# Nanobody design against a Chloroflexota SLH domain

Target, an SLH domain-containing protein from a Chloroflexota bacterium: MSRSVALGAILPPLTGTIFSPYAGITRVDMAYYMARAYAVATGSEAAISSGPPEGWEDISLLTQQQQDDVNRICGLGVTNGATSTTFSPYLDVSKEHMSLFLARLMRSTGN

Starting nanobody: QVQLVESGGGLVQPGRSLRLSCAASGYSGDFLIMAWYRQAPGKQRELVASIFITGNTNYADSVKGRFTISRDNGKNTVYLQMNSLKPEDTAVYYCNVFGNPYWGQGTQVTVSS

Structure prediction before any mutation:
Amino acid sequence: MSRSVALGAILPPLTGTIFSPYAGITRVDMAYYMARAYAVATGSEAAISSGPPEGWEDISLLTQQQQDDVNRICGLGVTNGATSTTFSPYLDVSKEHMSLFLARLMRSTGN
Amino acid sequence: QVQLVESGGGLVQPGRSLRLSCAASGYSGDFLIMAWYRQAPGKQRELVASIFITGNTNYADSVKGRFTISRDNGKNTVYLQMNSLKPEDTAVYYCNVFGNPYWGQGTQVTVSS
Repeated sequence: MSRSVALGAILPPLTGTIFSPYAGITRVDMAYYMARAYAVATGSEAAISSGPPEGWEDISLLTQQQQDDVNRICGLGVTNGATSTTFSPYLDVSKEHMSLFLARLMRSTGN
Repeated sequence: QVQLVESGGGLVQPGRSLRLSCAASGYSGDFLIMAWYRQAPGKQRELVASIFITGNTNYADSVKGRFTISRDNGKNTVYLQMNSLKPEDTAVYYCNVFGNPYWGQGTQVTVSS
């Protein structure tokens, strides 16, 4: 497979849902969009980090894609979780936290 | 539904410049990322340049130093200034916005002596 990112992997597929960063979303949805934004900005998917030593306490019911995206953005330093062992995937991201996460995402892209 | 209208393409000689424009309508919010892609005959569509709502930009290696992406957040419009055009830049150019799975018709750029 070429190292270039396929168009579907860079932009969310066929949902018709547009991500607006300040419209309010859950933390797991934020992880999805931030991981895709990283790929658009850099041309490569972020690596999936290992997460906390014992794993996240509260993401096992998410899809594998969602779990991978949580670990991608944590590995990029976008967030360190809600606590050292919990991600809190269903909490909404405040506007203040979204601004912080965007700033951290931009730093991770080397811009 | 977001609608994308690309314009500004044309036939130019190598070394010349073109400026592409893309108007994104049908959505009242701001887009996290706006981007330009291109597709040459027989090839996959590839990312050319992207610009975040923060102003941060990224470029494909093949266009760095020659192309400049910019955006007008007040109008949801993205631009691509293409300088020092080469025959290898010949393609249909498409814009898109982050999260939108649909494409406009694109604008043809042909660089030929």

The target's site combines a largely hydrophobic helical face (Ala37, Val40, Ala41, Leu102, Met106), a loop around Ile18, and the chain's end at Asn111. The nanobody meets it mainly through its binding loops, CDR1, CDR2 and CDR3. Mutations are always in the nanobody, numbered sequentially rather than by an antibody scheme.

All structures and outcomes here are computed predictions, not experimental measurements. Each design is built from and compared with the best so far, called the working design, initially the starting nanobody.

## The three loops and the helical face

Problem: Leu32 lies against target Pro21 and Leu102, Ile33 against target Ala37 and Val40, and Asn58 hydrogen-bonds to target Ala41 and Asn111. Val97 has no steady contact. What do L32K, I33L, N58Y and V97I do together?

Solution: The design ranks worse, and its placement on the target becomes uncertain. Lysine's charge may suit the hydrophobic patch poorly, though no mutation is isolated.

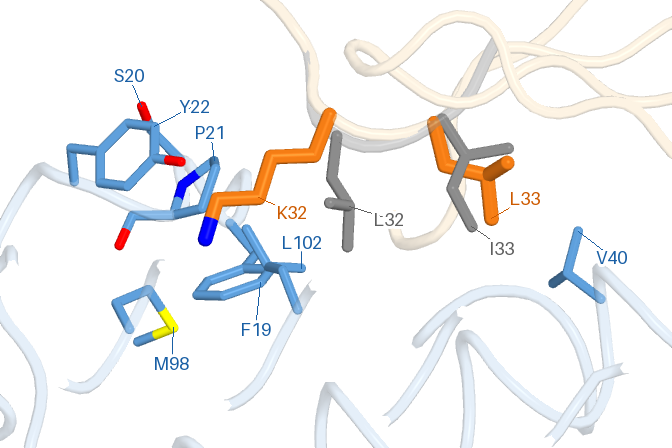
L32K and I33L on the earlier design's pose near target Pro21, Val40 and Leu102, with old side chains gray, new ones orange and target residues blue. Dashes in these pictures mark polar contacts in a single prediction; only those that persist from model to model count as bonds in the text.

Problem: Asn56 in CDR2 rests against target Met106. How does N56M fare?

Solution: It ranks worse, with no reliable binding arrangement predicted. Two methionines might seem compatible, but the longer, flexible side chain may not fit here.

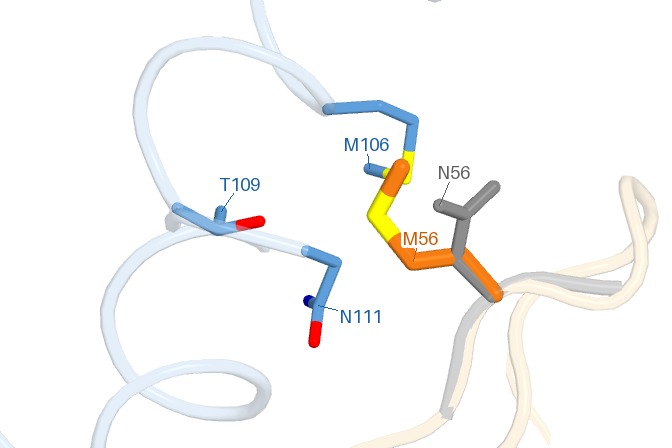
N56M on the earlier design's pose, near target Met106, Thr109 and Asn111.

Problem: Ile33 touches target Ala37 and Val40, and Asn56 touches target Met106. Asn96 has no steady partner, while Gly99 grazes target Leu11 and Ile18. What follows from I33V, N56Y, N96D and G99R?

Solution: The combination ranks worse and cannot be placed confidently. Added bulk and charge beside a hydrophobic surface are possible causes.

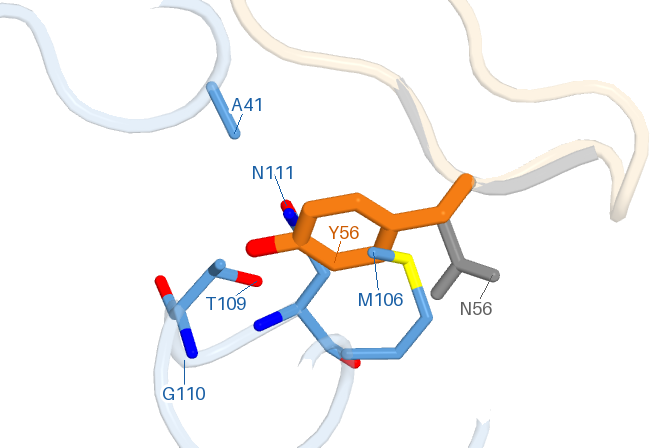
N56Y on the earlier design's pose, near target Ala41, Met106 and Asn111.

Problem: Asn96, at the base of CDR3, makes no steady contact with the target. What does N96D do alone?

Solution: It ranks worse, leaving the pose in doubt. Aspartate has nearly asparagine's shape, so its charge may be responsible, but the contacts offer no explanation.

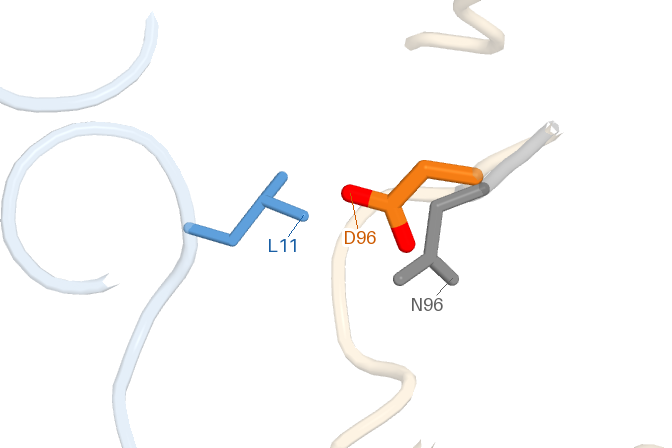
N96D on the earlier design's pose, near target Leu11.

Problem: Phe98 spans target Leu11, Tyr33, Arg36, Ala37 and Val40, while Leu32 meets target Pro21 and Leu102. Ser50 brushes target Ala41, and Gly99 target Leu11 and Ile18. How do L32I, S50D, F98L and G99Y compare?

Solution: This design ranks worse and finds no dependable pose. Leucine probably covers less of the helix than phenylalanine's ring, although the other mutations may contribute.

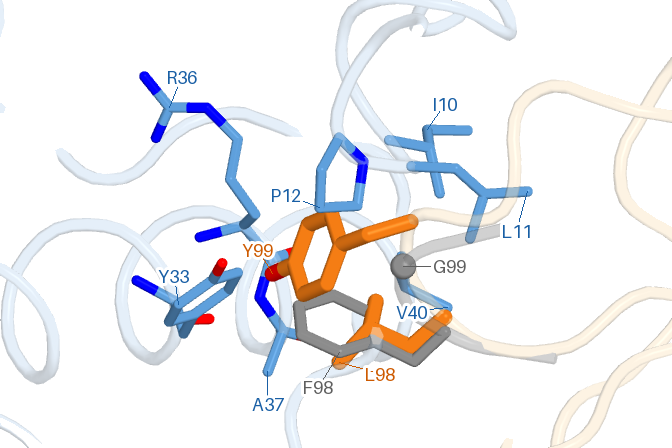
F98L and G99Y on the earlier design's pose, near target Leu11, Tyr33, Arg36 and Val40.

Problem: Phe52 covers target Ala37, Ala41 and Met106. Gly99 skims target Leu11 and Ile18, and Asn96 and Pro101 lack steady contacts. What comes of F52D, N96Y, G99L and P101Y?

Solution: The result ranks worse, with uncertain docking. One plausible cost is exchanging an aromatic ring for a carboxylate, which these nonpolar side chains cannot replace water around.

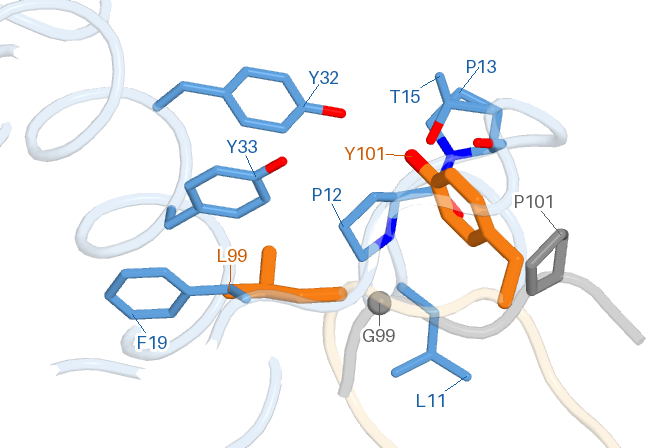
G99L and P101Y on the earlier design's pose, near target Leu11, Pro12, Phe19 and Tyr33.

## CDR1 and the base of CDR3

Problem: Leu32 contacts target Pro21 and Leu102. What is the effect of L32V alone?

Solution: Valine ranks worse, and the complex is no longer predicted with confidence. Since both residues are hydrophobic, leucine's reach and branching pattern probably matter.

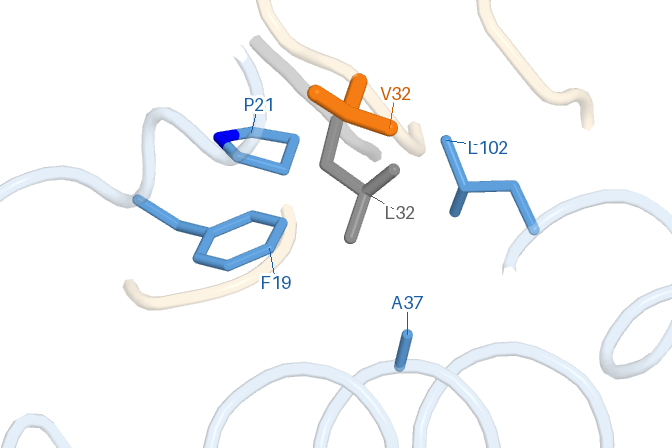
L32V near target Phe19, Pro21, Ala37 and Leu102.

Problem: Asp30 lightly touches target Ser20 and Pro21, and Ile33 sits against target Ala37 and Val40. How does the pair D30S and I33L fare?

Solution: It ranks about the same and is not carried forward. The pose shifts: Leu33 meets target Val40 and Ala41, Phe52 reaches target Thr109, and Ser30 has no steady partner. One hydrophobic fit seems to substitute for another.

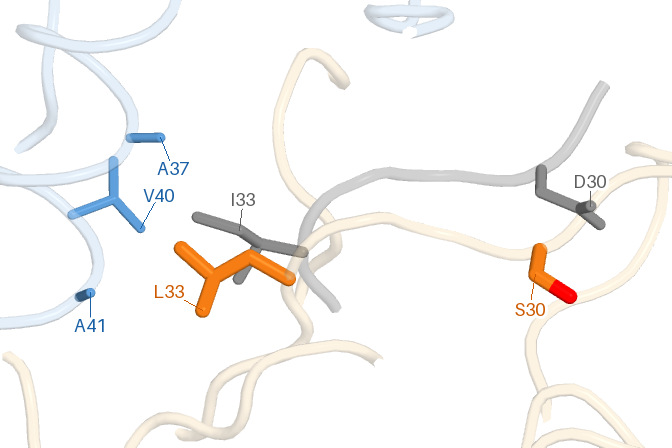
I33L and D30S, with target Ala37, Val40 and Ala41.

Problem: Asn58 hydrogen-bonds to target Asn111 and the Ala41 backbone, and Phe98 lies across target Leu11 and the helix from Tyr33 to Val40. What happens with N58P and F98M?

Solution: The pair ranks worse, without a trustworthy pose. Proline cannot donate hydrogen bonds and methionine lacks a flat ring, so either could be responsible.

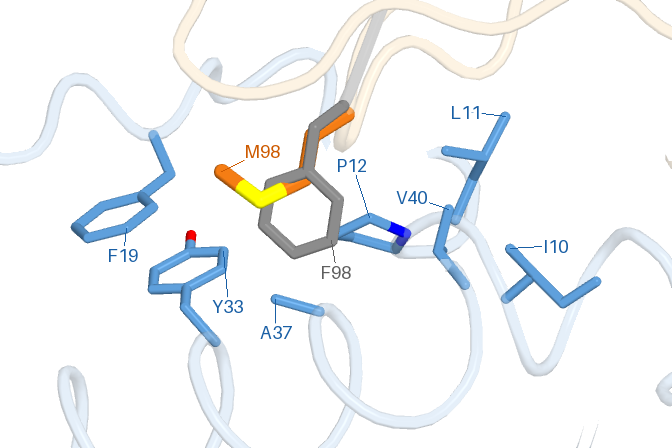
F98M on the earlier design's pose, near target Leu11, Tyr33, Ala37 and Val40.

Problem: Val97 in CDR3 has no steady target contact. What does V97Y change?

Solution: The design ranks worse and its position becomes unclear. Contacts do not explain this; the larger ring might disturb the nanobody's own packing.

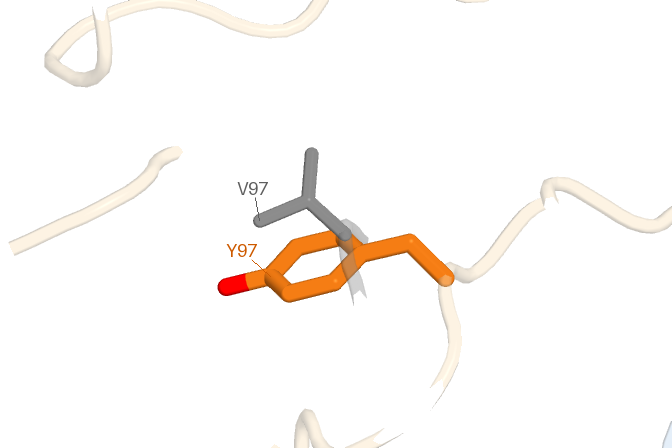
V97Y, with no target residue close enough to draw.

Problem: Leu32 touches target Pro21 and Leu102, and Asn56 target Met106. Asn100 grazes target Leu11 and Ile18, while Pro101 has no steady partner. Where do L32F, N56V, N100F and P101N rank?

Solution: Together they rank worse, and no convincing arrangement emerges. Crowding at position 32 or a reshaped CDR3 could each account for it.

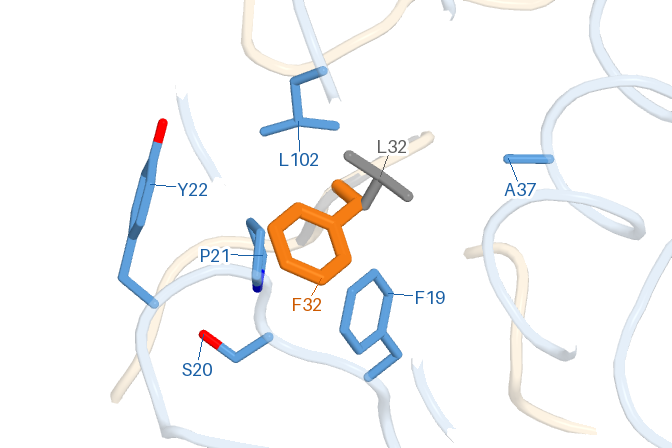
L32F on the earlier design's pose, near target Phe19, Pro21 and Leu102.

Problem: Asn96 has no steady contact with the target. What is the result of N96G?

Solution: It ranks far better and becomes the working design. Gly96 makes no steady contact either, but framework Tyr37 gains a hydrogen bond to the target's Val40 backbone, and Phe52 reaches target Thr109. The effect appears indirect, perhaps because removing the side chain lets the nanobody seat differently.

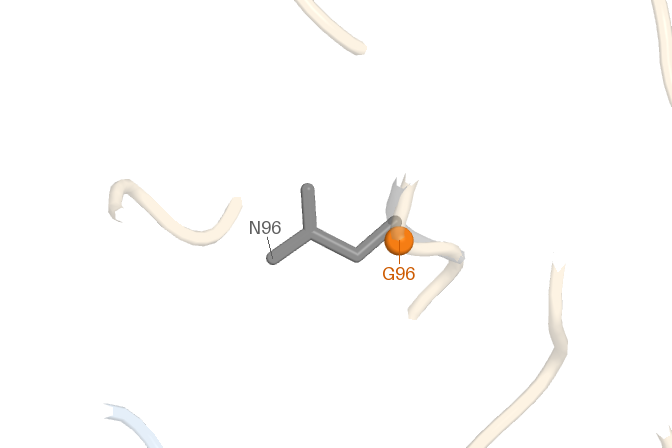
N96G, with the old binder laid onto the new pose and no target residue close enough to draw.

## CDR2, its neighbors and the target's C-terminal end

Problem: Asp30 now lacks a steady contact, while Asn58 hydrogen-bonds to the target's Ala41 backbone and both touches and bonds to target Asn111. What do D30Q and N58H do?

Solution: This pair ranks far better and joins Gly96 in the working design. His58 nestles against target Ala41, Thr42 and Asn111, hydrogen-bonding to Asn111 and the Thr109 backbone. Leu47 gains contact with target Gly43, and the Tyr59 backbone bonds to target Asn111. The Tyr37 bond is lost, as is a contact between Phe52 and target Leu102.

Histidine's ring offers both a flat surface and polar nitrogens, which suits this mixed site. It is the likelier contributor, since Gln30 has no steady contact, but neither mutation is tested alone.

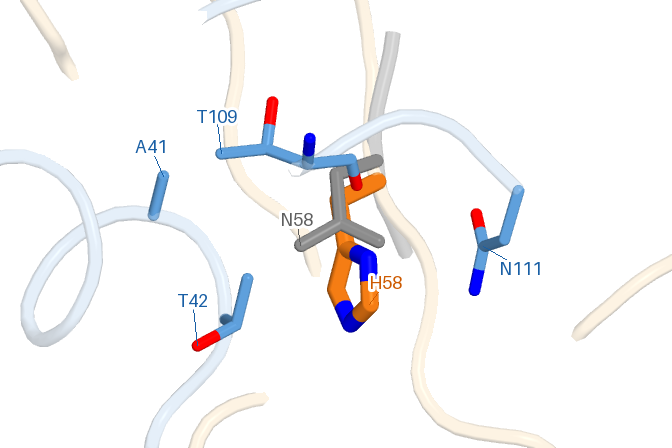
N58H with target Ala41, Thr42, Thr109 and Asn111.

Problem: Gly99 now just brushes target Gly8 and Ala9. How does G99N compare?

Solution: The ranking is essentially unchanged, so glycine stays. In a shifted pose, Asn99 grazes target Tyr33 and the nanobody's Tyr37 regains its bond to target Val40. That bond evidently does not guarantee a better rank.

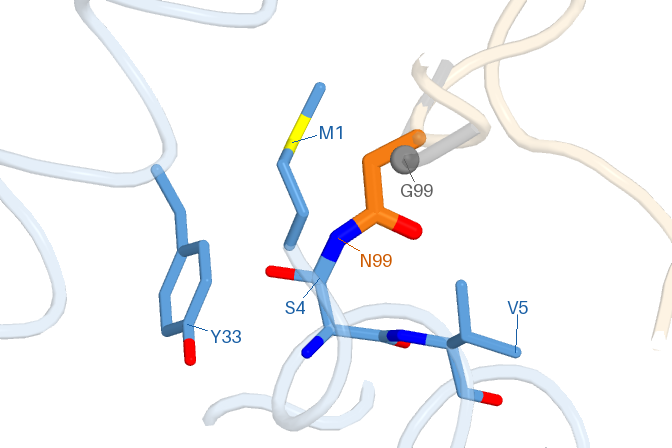
G99N, with the old binder laid onto the new pose, near target Met1, Ser4, Val5 and Tyr33.

Problem: Ile33 covers target Ala37, Val40 and Ala41, and Ile53 rests against target Ile18. What follows from I33V and I53E?

Solution: The design ranks far worse. Val33 no longer reaches target Ala37, and Glu53 finds no steady partner. As the pose shifts, Leu47 loses target Gly43 and His58 loses target Thr42. Shortening one hydrophobic side chain and charging another probably loosens the fit, in unknown proportions.

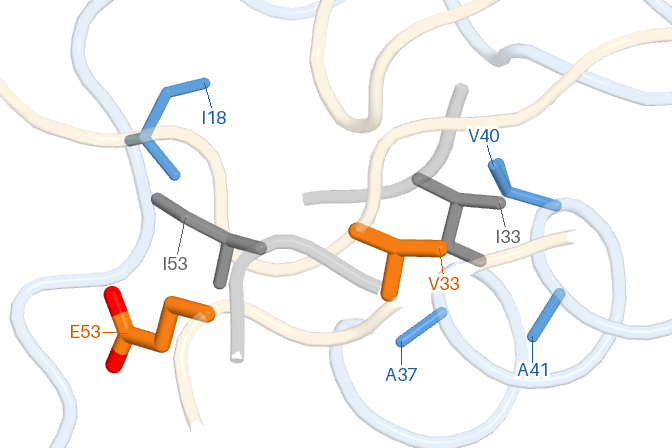
I33V and I53E with target Ile18, Ala37, Val40 and Ala41.

Problem: Ser50 hydrogen-bonds to the target's Ala41 backbone, and Asn56 touches target Met106. His58 bonds to target Thr109 and Asn111, and the Tyr59 backbone to target Asn111. What comes of S50D, N56R, H58I and Y59L?

Solution: They rank far worse, with no reliable placement. Isoleucine cannot form histidine's side-chain hydrogen bonds, and aspartate cannot donate one as serine does, so this polar network is probably disrupted.

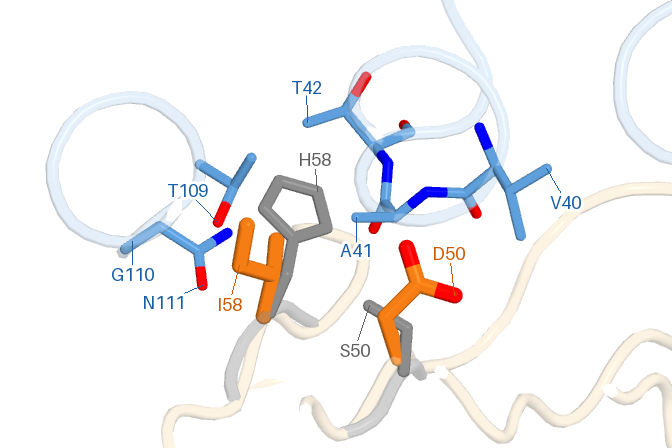
H58I and S50D on the earlier design's pose, near target Ala41, Thr42, Thr109 and Asn111.

Problem: Ile33 meets target Ala37, Val40 and Ala41, and Phe52 target Ala41, Leu105, Met106 and Thr109. The Tyr59 backbone bonds to target Asn111; Tyr102 has no steady contact. How do I33N, F52Y, Y59Q and Y102F fare?

Solution: The combination ranks far worse, and its pose is doubtful. Burying an amide and a hydroxyl against the hydrophobic face may be costly, though neither is isolated.

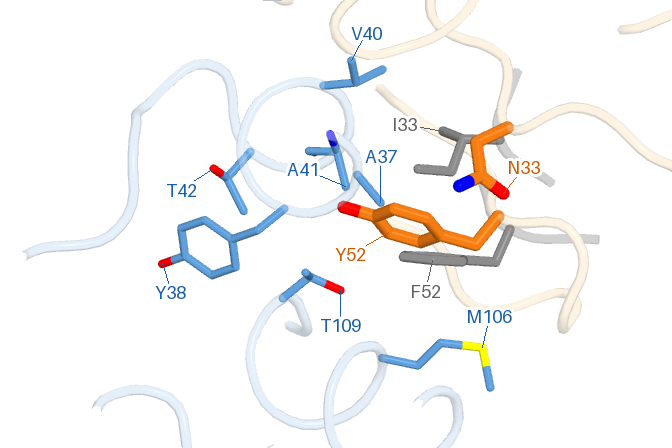
F52Y and I33N on the earlier design's pose, near target Ala37, Val40, Ala41 and Met106.

Problem: Ser50 bonds to target Ala41, beside Phe52, which also reaches target Leu105, Met106 and Thr109. Gly99 skims target Gly8 and Ala9, and Tyr102 lacks a steady partner. What do S50T, F52W, G99S and Y102A do?

Solution: This design ranks far worse and is not confidently positioned. Enlarging both CDR2 residues may crowd target Ala41, or the CDR3 mutations may alter that loop.

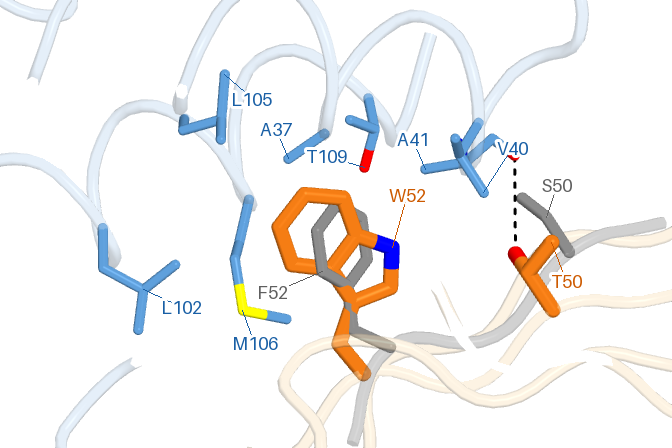
F52W and S50T with target Ala41, Leu105, Met106 and Thr109.

Problem: Ile33 touches target Ala37, Val40 and Ala41, and Phe52 target Ala41, Leu105, Met106 and Thr109. Asn56 meets target Met106, while Gly96 has no steady contact. What is the result of I33L, F52W, N56V and G96N?

Solution: The set ranks better and becomes the working design. Trp52 keeps phenylalanine's partners and adds a hydrogen bond to target Thr109. Leu33 holds target Val40 and Ala41, Val56 grazes target Met106, Thr109 and Gly110, and Asn96 has no steady contact. The pose shifts: Leu32 trades target Leu102 for Phe19, Gln44 bonds to target Ser2, and Thr57 forms a backbone-to-backbone bond with target Asn111.

Tryptophan's broad ring and NH donor plausibly help, but F52W also appears in the preceding design, so context matters. Glycine at 96 is dispensable in this combination.

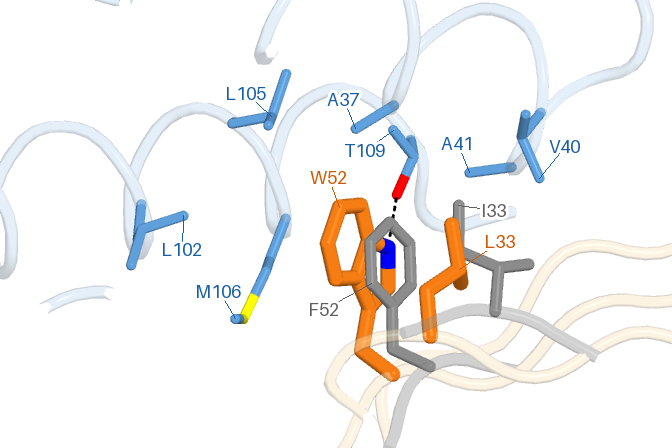
F52W and I33L with target Val40, Ala41, Leu105, Met106 and Thr109.

## The interface as a whole

The best design overall carries D30Q, I33L, F52W, N56V and N58H, with position 96 back to asparagine. It ranks far better than the start, and its interface is predicted with confidence.

Final nanobody: QVQLVESGGGLVQPGRSLRLSCAASGYSGQFLLMAWYRQAPGKQRELVASIWITGVTHYADSVKGRFTISRDNGKNTVYLQMNSLKPEDTAVYYCNVFGNPYWGQGTQVTVSS

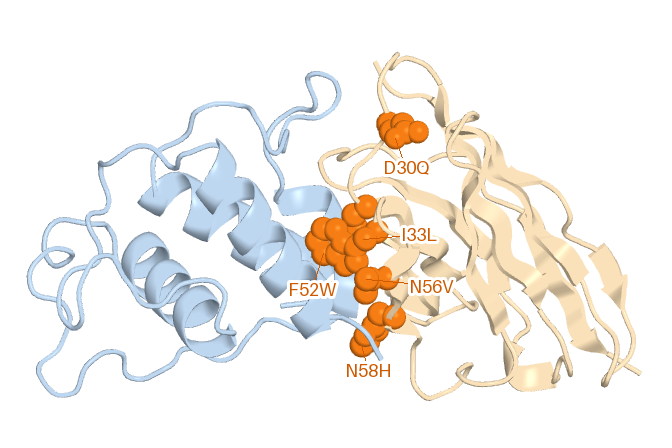
The final complex, with the target pale blue, the nanobody pale orange and side chains that differ from the start as orange spheres.

The predictions favor hydrophobic cover for the target's helices: leucine or isoleucine at nanobody position 33 against target Val40 and Ala41, phenylalanine or tryptophan at 52 against target Leu105 and Met106, and Phe98 across target Arg36, Ala37 and Val40. Leu32, which ends up beside target Phe19, is worth keeping, since every design replacing it ranks worse.

Beside that face, they favor hydrogen bonding. Ser50 bonds to the target's Ala41 backbone, His58 links target Thr109 and Asn111, and Lys64 and the backbones of Thr57 and Tyr59 also engage target Asn111. That residue ends the modelled chain, so its surroundings could differ in a longer protein.

The clearest mutations to avoid are L32V, N56M, N96D and V97Y, each ranking worse alone in the starting nanobody. Evidence from combinations also discourages charges at 32, 50, 52 and 53, smaller or polar residues at 33, and loss of the ring at 98. Positions 96 and 97 deserve care too, because they change the predicted outcome without steadily touching the target.